Residue replacements in a nanobody designed against a phage gp6-like head-tail connector protein

Target, the phage gp6-like head-tail connector protein from Eubacteriales: MTAAGRAAEADERLAACKKYMKVDYDEDDELIAGLMQANDAYLSGAGVRREINPAQHDLIVQAMTLQMYDARGADTPQQALETVPPVVRQMLNQLKLRCNYGGADDGGTSG

Starting nanobody, numbered sequentially along the chain: EVQLVESGGGLVQAGGSLRLSCAASGFDFSFSRIYWYRQAPGKEREWVAAIHYSGRTKYADSVKGRFTISRDNSKNTVYLQMNSLKPEDTAVYYCNVNRISGSLTRDDYWGQGTQVTVSS

Predicted structure:
């Protein structure tokens, strides 16, 4: 993916996140993008690969970003996960499972 | 139950001032982002101002420099000070909060609105 393609995708993800969060102004774009990046990094470090299910990954990031943005007891991604609705944690657990087994790509049991 | 009640609207001549209030209850006001919106007859509702829990404020371009949003957490109240009013500011003004629900949807809460009429 080219640098221009990455920038366009990042802009689209930001716009979707702002719509989810009901942020109708642009002045916090840098802050929101930074929170999204922190949440992306946290999920990546936890073994989540966005390409396995981009839509589910992005919903999790949006929910976490909202908790941090509105300061609902969440200054970090870990704290955000503790405060999101339980369905978000369930989605994350299922996505981690798919990423750990590589979906269909894992192919077999080692056995 | 979340409740939002606007007050302070009225009839004012162009160039005048009004102060709107939004009394809030039923949620953690001190950690909530609160909005003012307005809706003129025959038009879609439009965003006017926002106040973050930290006190940081944002404004639509059409009102910058004339309107000031503020909050008093001890009274669970948000204010909109409107100065240098123009006839195009005539609208019903609403305060709004949204909260994420357990189903990942946003729950929007609106007050009943308060009418502001600016005569030329």
């Amino acid at each position: 993916m080219t640098a221009a393609g990455r920038a366009a995708e990042a802009d689209e993800r930001l716009a979707a996140c702002k719509k989810y969060m009901k942020v109708d102004y642009d002045e916090d774009d840098e802050l929101i993008a930074g929170l999204m990046q922190a949440n992306d990094a946290y999920l990546s470090g936890a073994g989540v690969r966005r390409e396995i299910n981009p839509a589910q990954h992005d919903l999790i990031v949006q929910a976490m970003t909202l908790q941090m943005y509105d300061a609902r007891g969440a200054d970090t991604p870990q704290q955000a996960l503790e405060t999101v609705p339980p369905v978000v944690r369930q989605m994350l657990n299922q996505l981690k499972l798919r990423c750990n087994y590589g979906g269909a790509d894992d192919g077999g049991t080692s056995g | 139950e979340v409740q939002l009640v606007e007050s302070g609207g009225g009839l004012v001549q162009a160039g005048g001032s009004l102060r709107l209030s939004c009394a809030a209850s039923g949620f953690d006001f001190s950690f909530s982002r609160i909005y003012w919106y307005r809706q003129a007859p025959g038009k879609e509702r439009e965003w006017v101002a926002a106040i973050h829990y930290s006190g940081r404020t944002k404004y639509a371009d059409s009102v910058k420099g004339r309107f000031t949003i503020s909050r008093d957490n001890s009274k669970n109240t948000v204010y909109l000070q409107m100065n240098s009013l123009k006839p195009e500011d005539t609208a019903v003004y609403y305060c709004n909060v949204n909260r994420i629900s357990g189903s990942l949807t946003r729950d929007d809460y609106w007050g009943q609105g308060t009418q502001v009429t600016v005569s030329s």

All structures and binding outcomes described here were computational predictions, and none was measured.

(1) The CDR2 replacement p.Lys58Arg increased predicted affinity. Like the lysine, nanobody Arg58 lay against target Tyr25 and Glu27 and formed a salt bridge with target Asp28. The broader guanidinium group may have suited this aromatic and acidic loop, but the unchanged contacts did not explain the gain. The variant became the parent sequence, the basis for further replacements and comparisons.

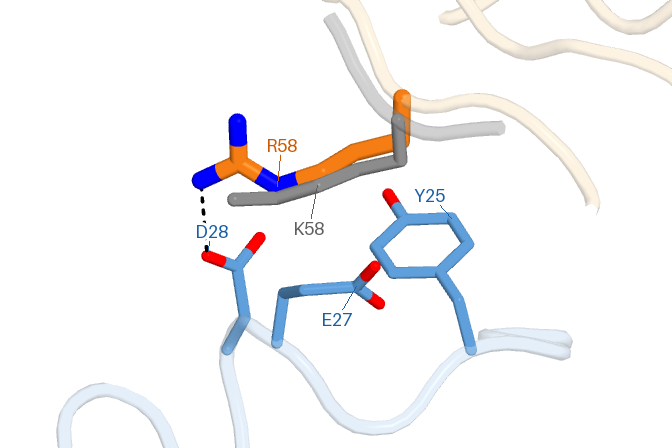
Replacement p.Lys58Arg, with the old side chain in gray, the new one in orange and target Tyr25, Glu27 and Asp28 in blue. In every panel, a dashed line is a polar contact in that particular model; some don't hold up in repeat predictions, and the text doesn't count them.

(2) In CDR1, p.Arg33His was computed to be highly unfavorable. Nanobody Arg33 had hydrogen-bonded to the backbone of target Met21 and Lys22, rested against target Tyr69 and Asp70, and formed a salt bridge with that aspartate. The variant could not be placed reliably on the target. Histidine, shorter and mostly uncharged, probably could not span these partners.

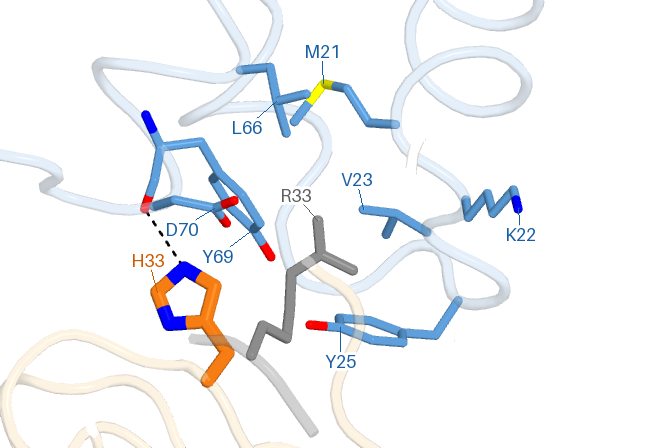
Replacement p.Arg33His near target Met21, Lys22, Tyr69 and Asp70.

(3) With p.Arg33Ser at the same CDR1 position, the modelled interaction became much weaker. Again, no dependable binding geometry emerged. Serine can form hydrogen bonds, but it presumably lacked the reach and charge with which arginine had linked the target backbone to target Asp70.

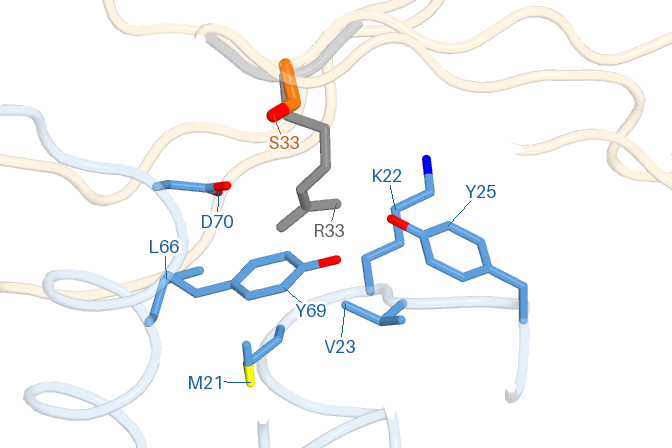
Replacement p.Arg33Ser, overlaid on the parent pose, with target Met21, Lys22, Tyr69 and Asp70.

(4) The CDR3 pair p.Arg106Leu and p.Asp108Ser was superior by the score. Nanobody Arg106 had contacted target Lys22, whereas Leu106 also reached target Met21 and hydrogen-bonded to Lys22 through its own backbone. Nanobody Ser108 only grazed that lysine, giving up the aspartate's salt bridge. Elsewhere, nanobody Tyr35 gained contact with target Tyr25, and the backbone of nanobody Leu104 bonded to target Tyr20. Nonpolar packing and backbone pairing may have outweighed the lost charge pair, although neither replacement was isolated. Both entered the parent sequence.

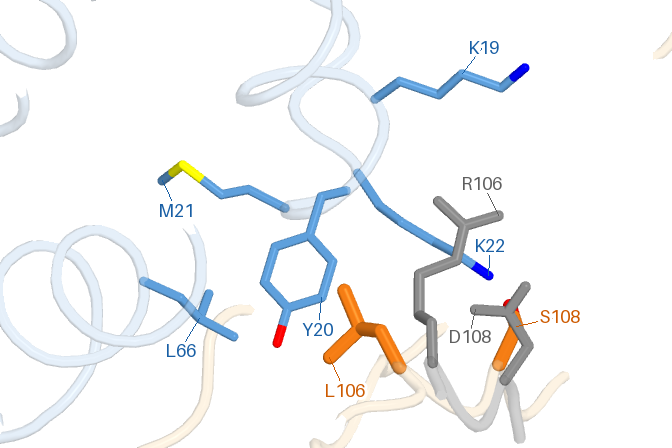
Replacements p.Arg106Leu and p.Asp108Ser beside target Tyr20, Met21 and Lys22.

(5) Combining p.Asp28Lys, p.Phe31His and p.Tyr35Val in CDR1 with p.Asn98Gln in CDR3 sharply decreased predicted affinity. In the parent sequence, nanobody Phe31 had contacted target Arg72, nanobody Asn98 had contacted target Lys22, and nanobody Asp28 had no consistent partner. Nanobody Tyr35 had bonded to the target Lys22 backbone and leaned on target Tyr25. Valine lacks the hydroxyl for that bond, but the variant gave no reliable complex, and the loss could not be assigned to one replacement.

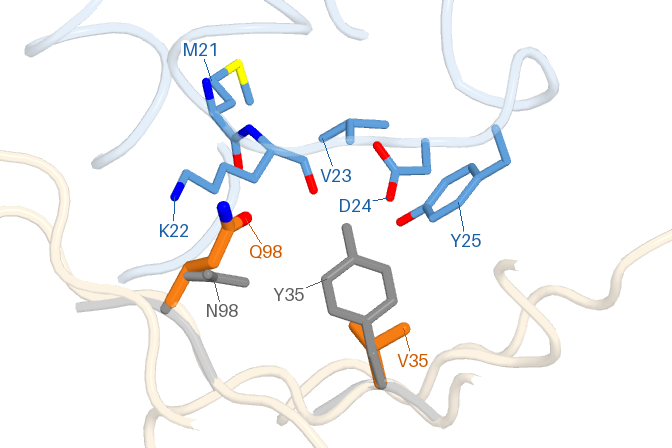
Replacements p.Asn98Gln and p.Tyr35Val, overlaid on the parent pose, with target Lys22, Asp24 and Tyr25.

(6) The modelled interaction grew stronger with p.Tyr53Thr in CDR2. The tyrosine had lain across target Asp70, Ala71 and Arg72, while the threonine instead hydrogen-bonded to the backbone of target Asp70. A short polar side chain apparently suited this end of a target helix better than a bulky ring. The replacement was carried forward.

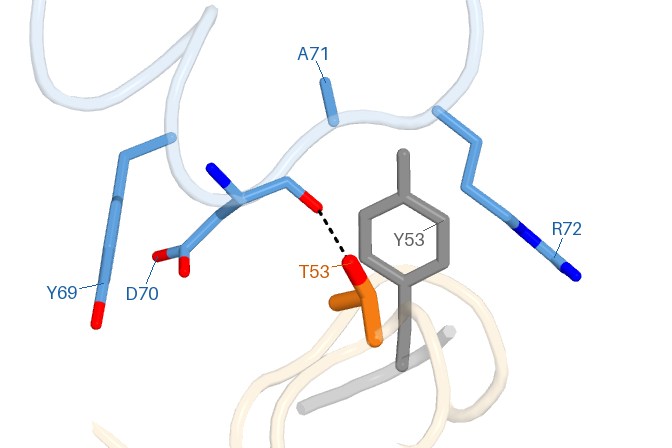
Replacement p.Tyr53Thr next to target Asp70, Ala71 and Arg72.

(7) The CDR3 variant p.Leu106Ala was inferior to the parent sequence by the score. Alanine only brushed target Tyr20, losing the leucine's contacts with target Met21 and Lys22, including the backbone hydrogen bond. Nanobody Ile100 also left target Pro85, and nanobody Leu104 lost its bond to target Tyr20, although nanobody Tyr37 gained packing against target Asp24. The leucine therefore seemed to help seat the surrounding loop, and it was retained.

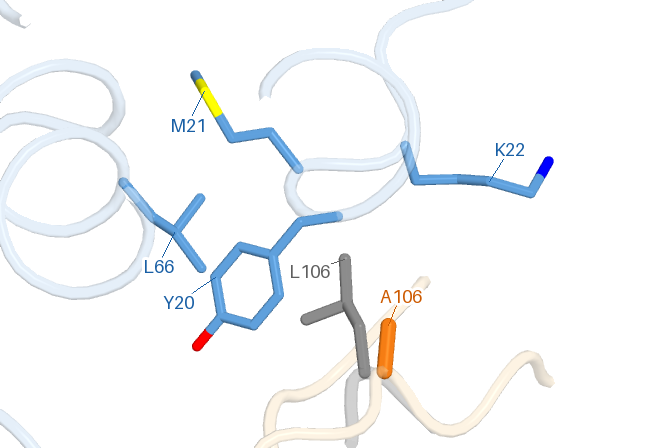
Replacement p.Leu106Ala with target Tyr20, Met21, Lys22 and Leu66.

(8) Together, p.Ser30Lys in CDR1 and p.Gly102Val, p.Leu106Pro and p.Ser108Ala in CDR3 were computed to be strongly unfavorable. Nanobody Pro106 met target Tyr20 in place of Met21 and Lys22, and the backbone bond to that lysine disappeared, consistent with proline's lack of an amide hydrogen. Nanobody Ala108 lost the hydrogen bond that serine made to target Lys22 in this comparison, and nanobody Leu104 parted from target Pro85. Nanobody positions 30 and 102 had been marginal contacts. Disruption of CDR3 was plausible, though no single cause was isolated.

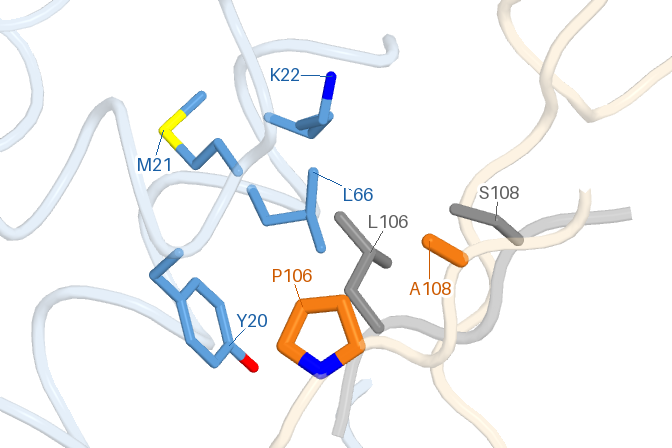
Replacements p.Leu106Pro and p.Ser108Ala near target Tyr20, Met21 and Lys22.

(9) For p.Arg33Asn in CDR1, predicted affinity fell steeply. Asparagine still touched and hydrogen-bonded to target Asp70, but the salt bridge, the contact with target Tyr69 and the bonds to the target Met21 and Lys22 backbone were gone. Nanobody Tyr35 also lost its bond to target Lys22. A neutral contact with the aspartate appeared insufficient to replace the long, charged arginine.

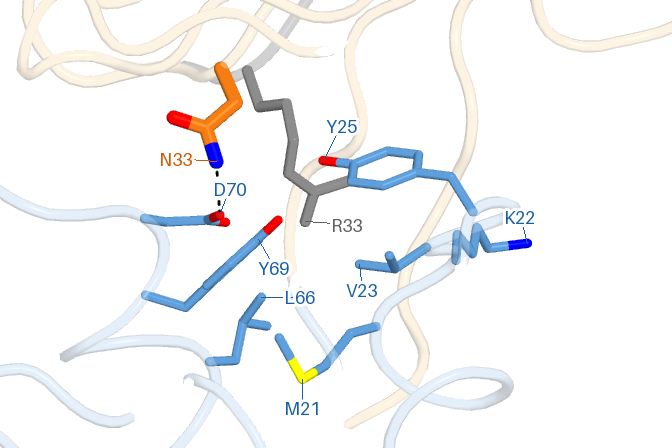
Replacement p.Arg33Asn among target Met21, Lys22, Tyr69 and Asp70.

(10) The CDR3 replacement p.Gly102Thr left predicted affinity essentially unchanged. Glycine and threonine both made only glancing contact with target Pro85 and Val87, suggesting that this position had room for a side chain but gained little from it. The parent sequence kept glycine.

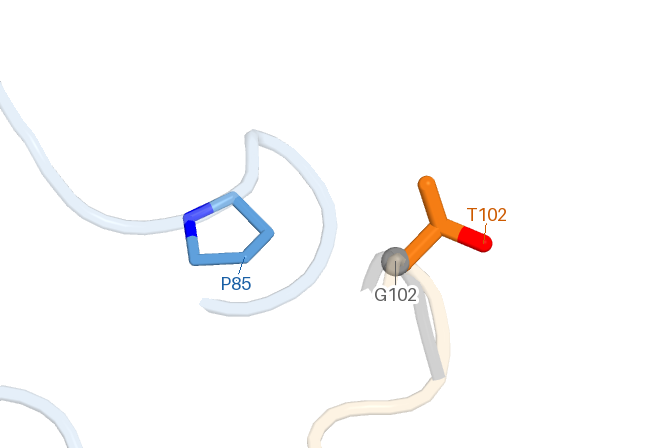
Replacement p.Gly102Thr beside target Pro85.

(11) With p.Gly102Leu and p.Leu104Glu in CDR3, the modelled interaction weakened. Nanobody Leu104 had covered a hydrophobic patch formed by target Leu59, Pro85, Val87, Val88 and Met91. Glutamate kept only the valine contacts and the backbone bond to target Tyr20. Contact with target Leu66 passed from nanobody Ile100 to Leu106, while nanobody position 102 stayed peripheral. Placing a charge on the nonpolar patch was the likelier cause, although it was not tested alone.

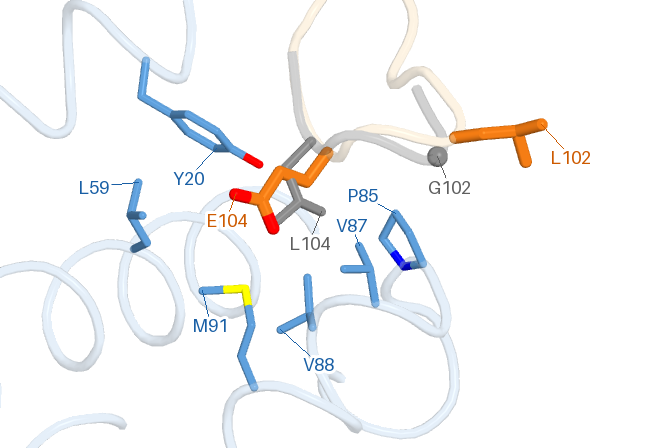
Replacements p.Leu104Glu and p.Gly102Leu with target Leu59, Pro85, Val87, Val88 and Met91.

(12) A variant carrying p.Phe31Glu and p.Arg33Gly in CDR1 and p.Thr53Trp and p.Arg58Lys in CDR2 was far inferior by the score. No trustworthy arrangement of the complex was obtained. The replacements removed the ring that met target Arg72 and the arginine that paired with target Asp70, and displaced the previously favorable nanobody Thr53 and Arg58. Losing nanobody Arg33 may have been enough, given the single replacements there, but the contributions could not be separated.

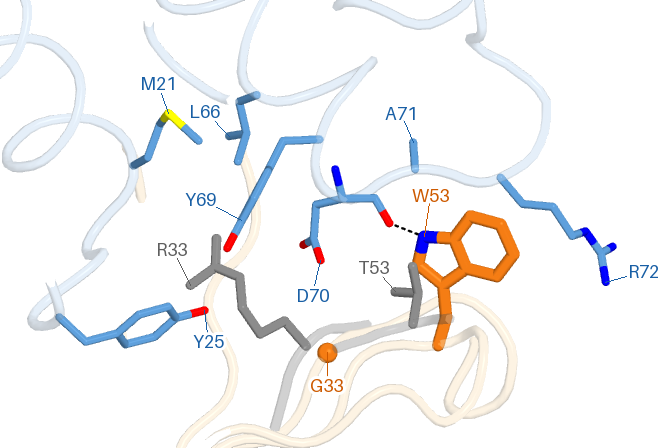
Replacements p.Thr53Trp and p.Arg33Gly near target Met21, Tyr69, Asp70 and Arg72.

(13) The set of p.Ile34Met in CDR1, p.Ser54Gly and p.Arg56Trp in CDR2, and p.Gly102Pro in CDR3 increased predicted affinity. At nanobody position 56, a salt bridge with target Asp28 gave way to a hydrogen bond from tryptophan. The charge may have been dispensable because nanobody Arg58 already paired with that aspartate. Nanobody positions 34 and 54 had no persistent target contact before or after, and Pro102 remained at the fringe of target Pro85 and Val87. Effects on loop shape were possible, but the contacts did not identify the source of the gain. All four replacements joined the parent sequence.

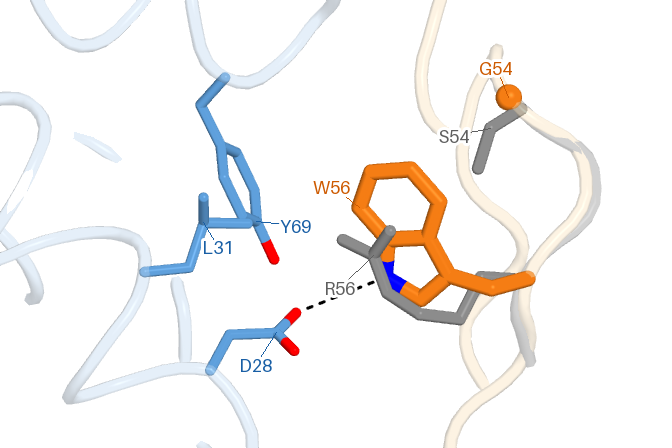
Replacements p.Arg56Trp and p.Ser54Gly with target Asp28, Leu31 and Tyr69.

(14) In CDR3, p.Ser108Ile was computed to be unfavorable. Isoleucine pressed against target Lys22, which serine had only skimmed, while nanobody Tyr37 gained a bond to that lysine. However, nanobody Ile100 moved from target Pro85 to Tyr20, nanobody Leu104 lost its backbone bond to target Tyr20, and nanobody Leu106 left target Met21. The added bulk probably won a local contact at the expense of the loop's overall fit.

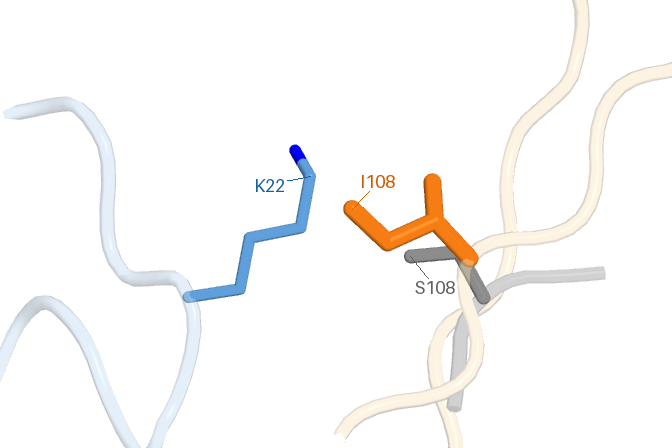
Replacement p.Ser108Ile next to target Lys22.

(15) The CDR3 replacements p.Asn98Ser, p.Pro102Ser, p.Leu106Lys and p.Ser108Tyr made the modelled interaction far weaker. The loop's contacts were extensively rearranged. Nanobody Ser102 bonded to target Tyr20 and Gln67, nanobody Val97 and Tyr108 engaged target Lys22, and nanobody Arg99 engaged target Tyr20. In exchange, nanobody Ser98 made only faint contacts, Lys106 had no stable partner, Ile100 lost target Leu66 and Pro85, and Leu104 lost its bond to target Tyr20. The new, largely polar contacts apparently did not repay the lost hydrophobic packing, though individual effects were unresolved.

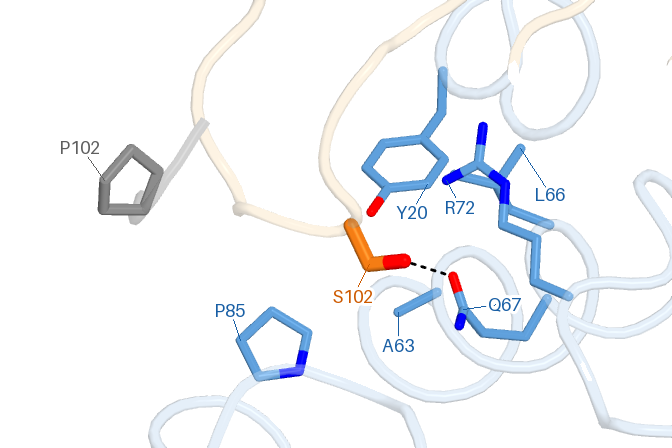
Replacement p.Pro102Ser, with the parent nanobody overlaid on the new pose, near target Tyr20, Gln67 and Pro85.

(16) After p.His52Phe in CDR2, predicted affinity decreased. Histidine had both contacted and hydrogen-bonded to target Tyr25 and Tyr69. Phenylalanine kept only the packing against the latter, and nanobody Ala50 lost contact with target Tyr25. The site thus seemed to favor a ring with polar atoms, and histidine was retained.

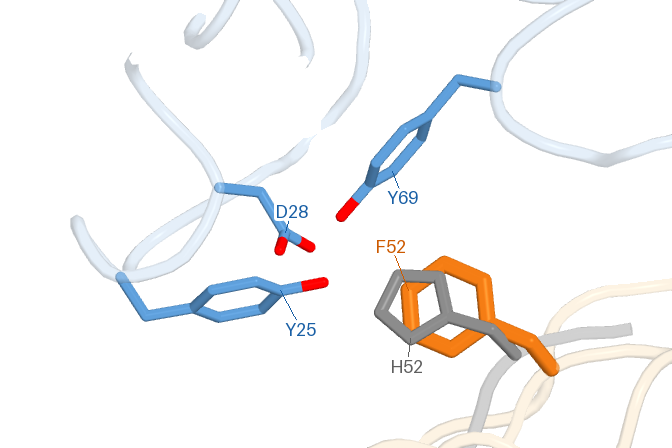
Replacement p.His52Phe with target Tyr25, Asp28 and Tyr69.

The best design overall was variant 13, which was far superior to the starting nanobody by the score and had a confidently predicted interface. It carried p.Ile34Met, p.Tyr53Thr, p.Ser54Gly, p.Arg56Trp, p.Lys58Arg, p.Gly102Pro, p.Arg106Leu and p.Asp108Ser.

Final sequence: EVQLVESGGGLVQAGGSLRLSCAASGFDFSFSRMYWYRQAPGKEREWVAAIHTGGWTRYADSVKGRFTISRDNSKNTVYLQMNSLKPEDTAVYYCNVNRISPSLTLDSYWGQGTQVTVSS

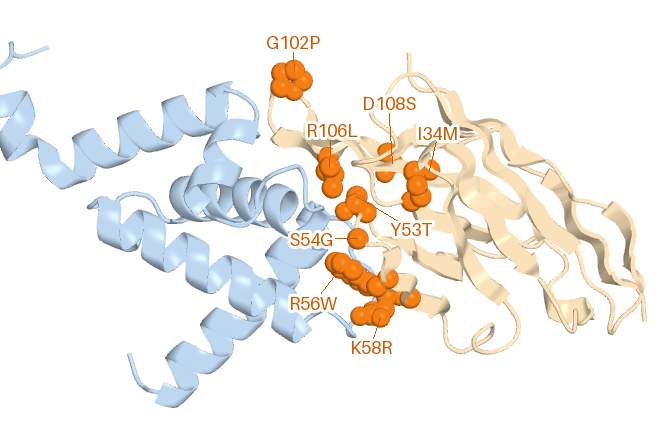
The final complex, with the target in pale blue, the nanobody in pale orange and side chains differing from the start as orange spheres.

Taken together, the predictions favored a polar network centered on nanobody Arg33, whose long, positive side chain joined target Asp70 to the backbone around target Met21. Beside it they favored hydrogen-bonding groups: nanobody His52 between target Tyr25 and Tyr69, and a compact Thr53 at the target Asp70 backbone. Nanobody Tyr35 and Tyr37 bonded to target Lys22 and Asp24, respectively, but neither was varied alone. Target Glu27 and Asp28 were met by nanobody Arg58, Lys64 and Trp56, with arginine preferred to lysine at position 58.

In CDR3, the predictions favored aliphatic side chains: nanobody Leu104 on the patch around target Val87 and Val88, Leu106 against target Met21 and Lys22, and the unvaried Ile100 against target Leu66 and Pro85. A small serine suited nanobody position 108, while position 102 appeared tolerant. They disfavored shorter residues at nanobody position 33, a nonpolar ring at 52, truncation at 106, added bulk at 108 and, less certainly, a negative charge at 104.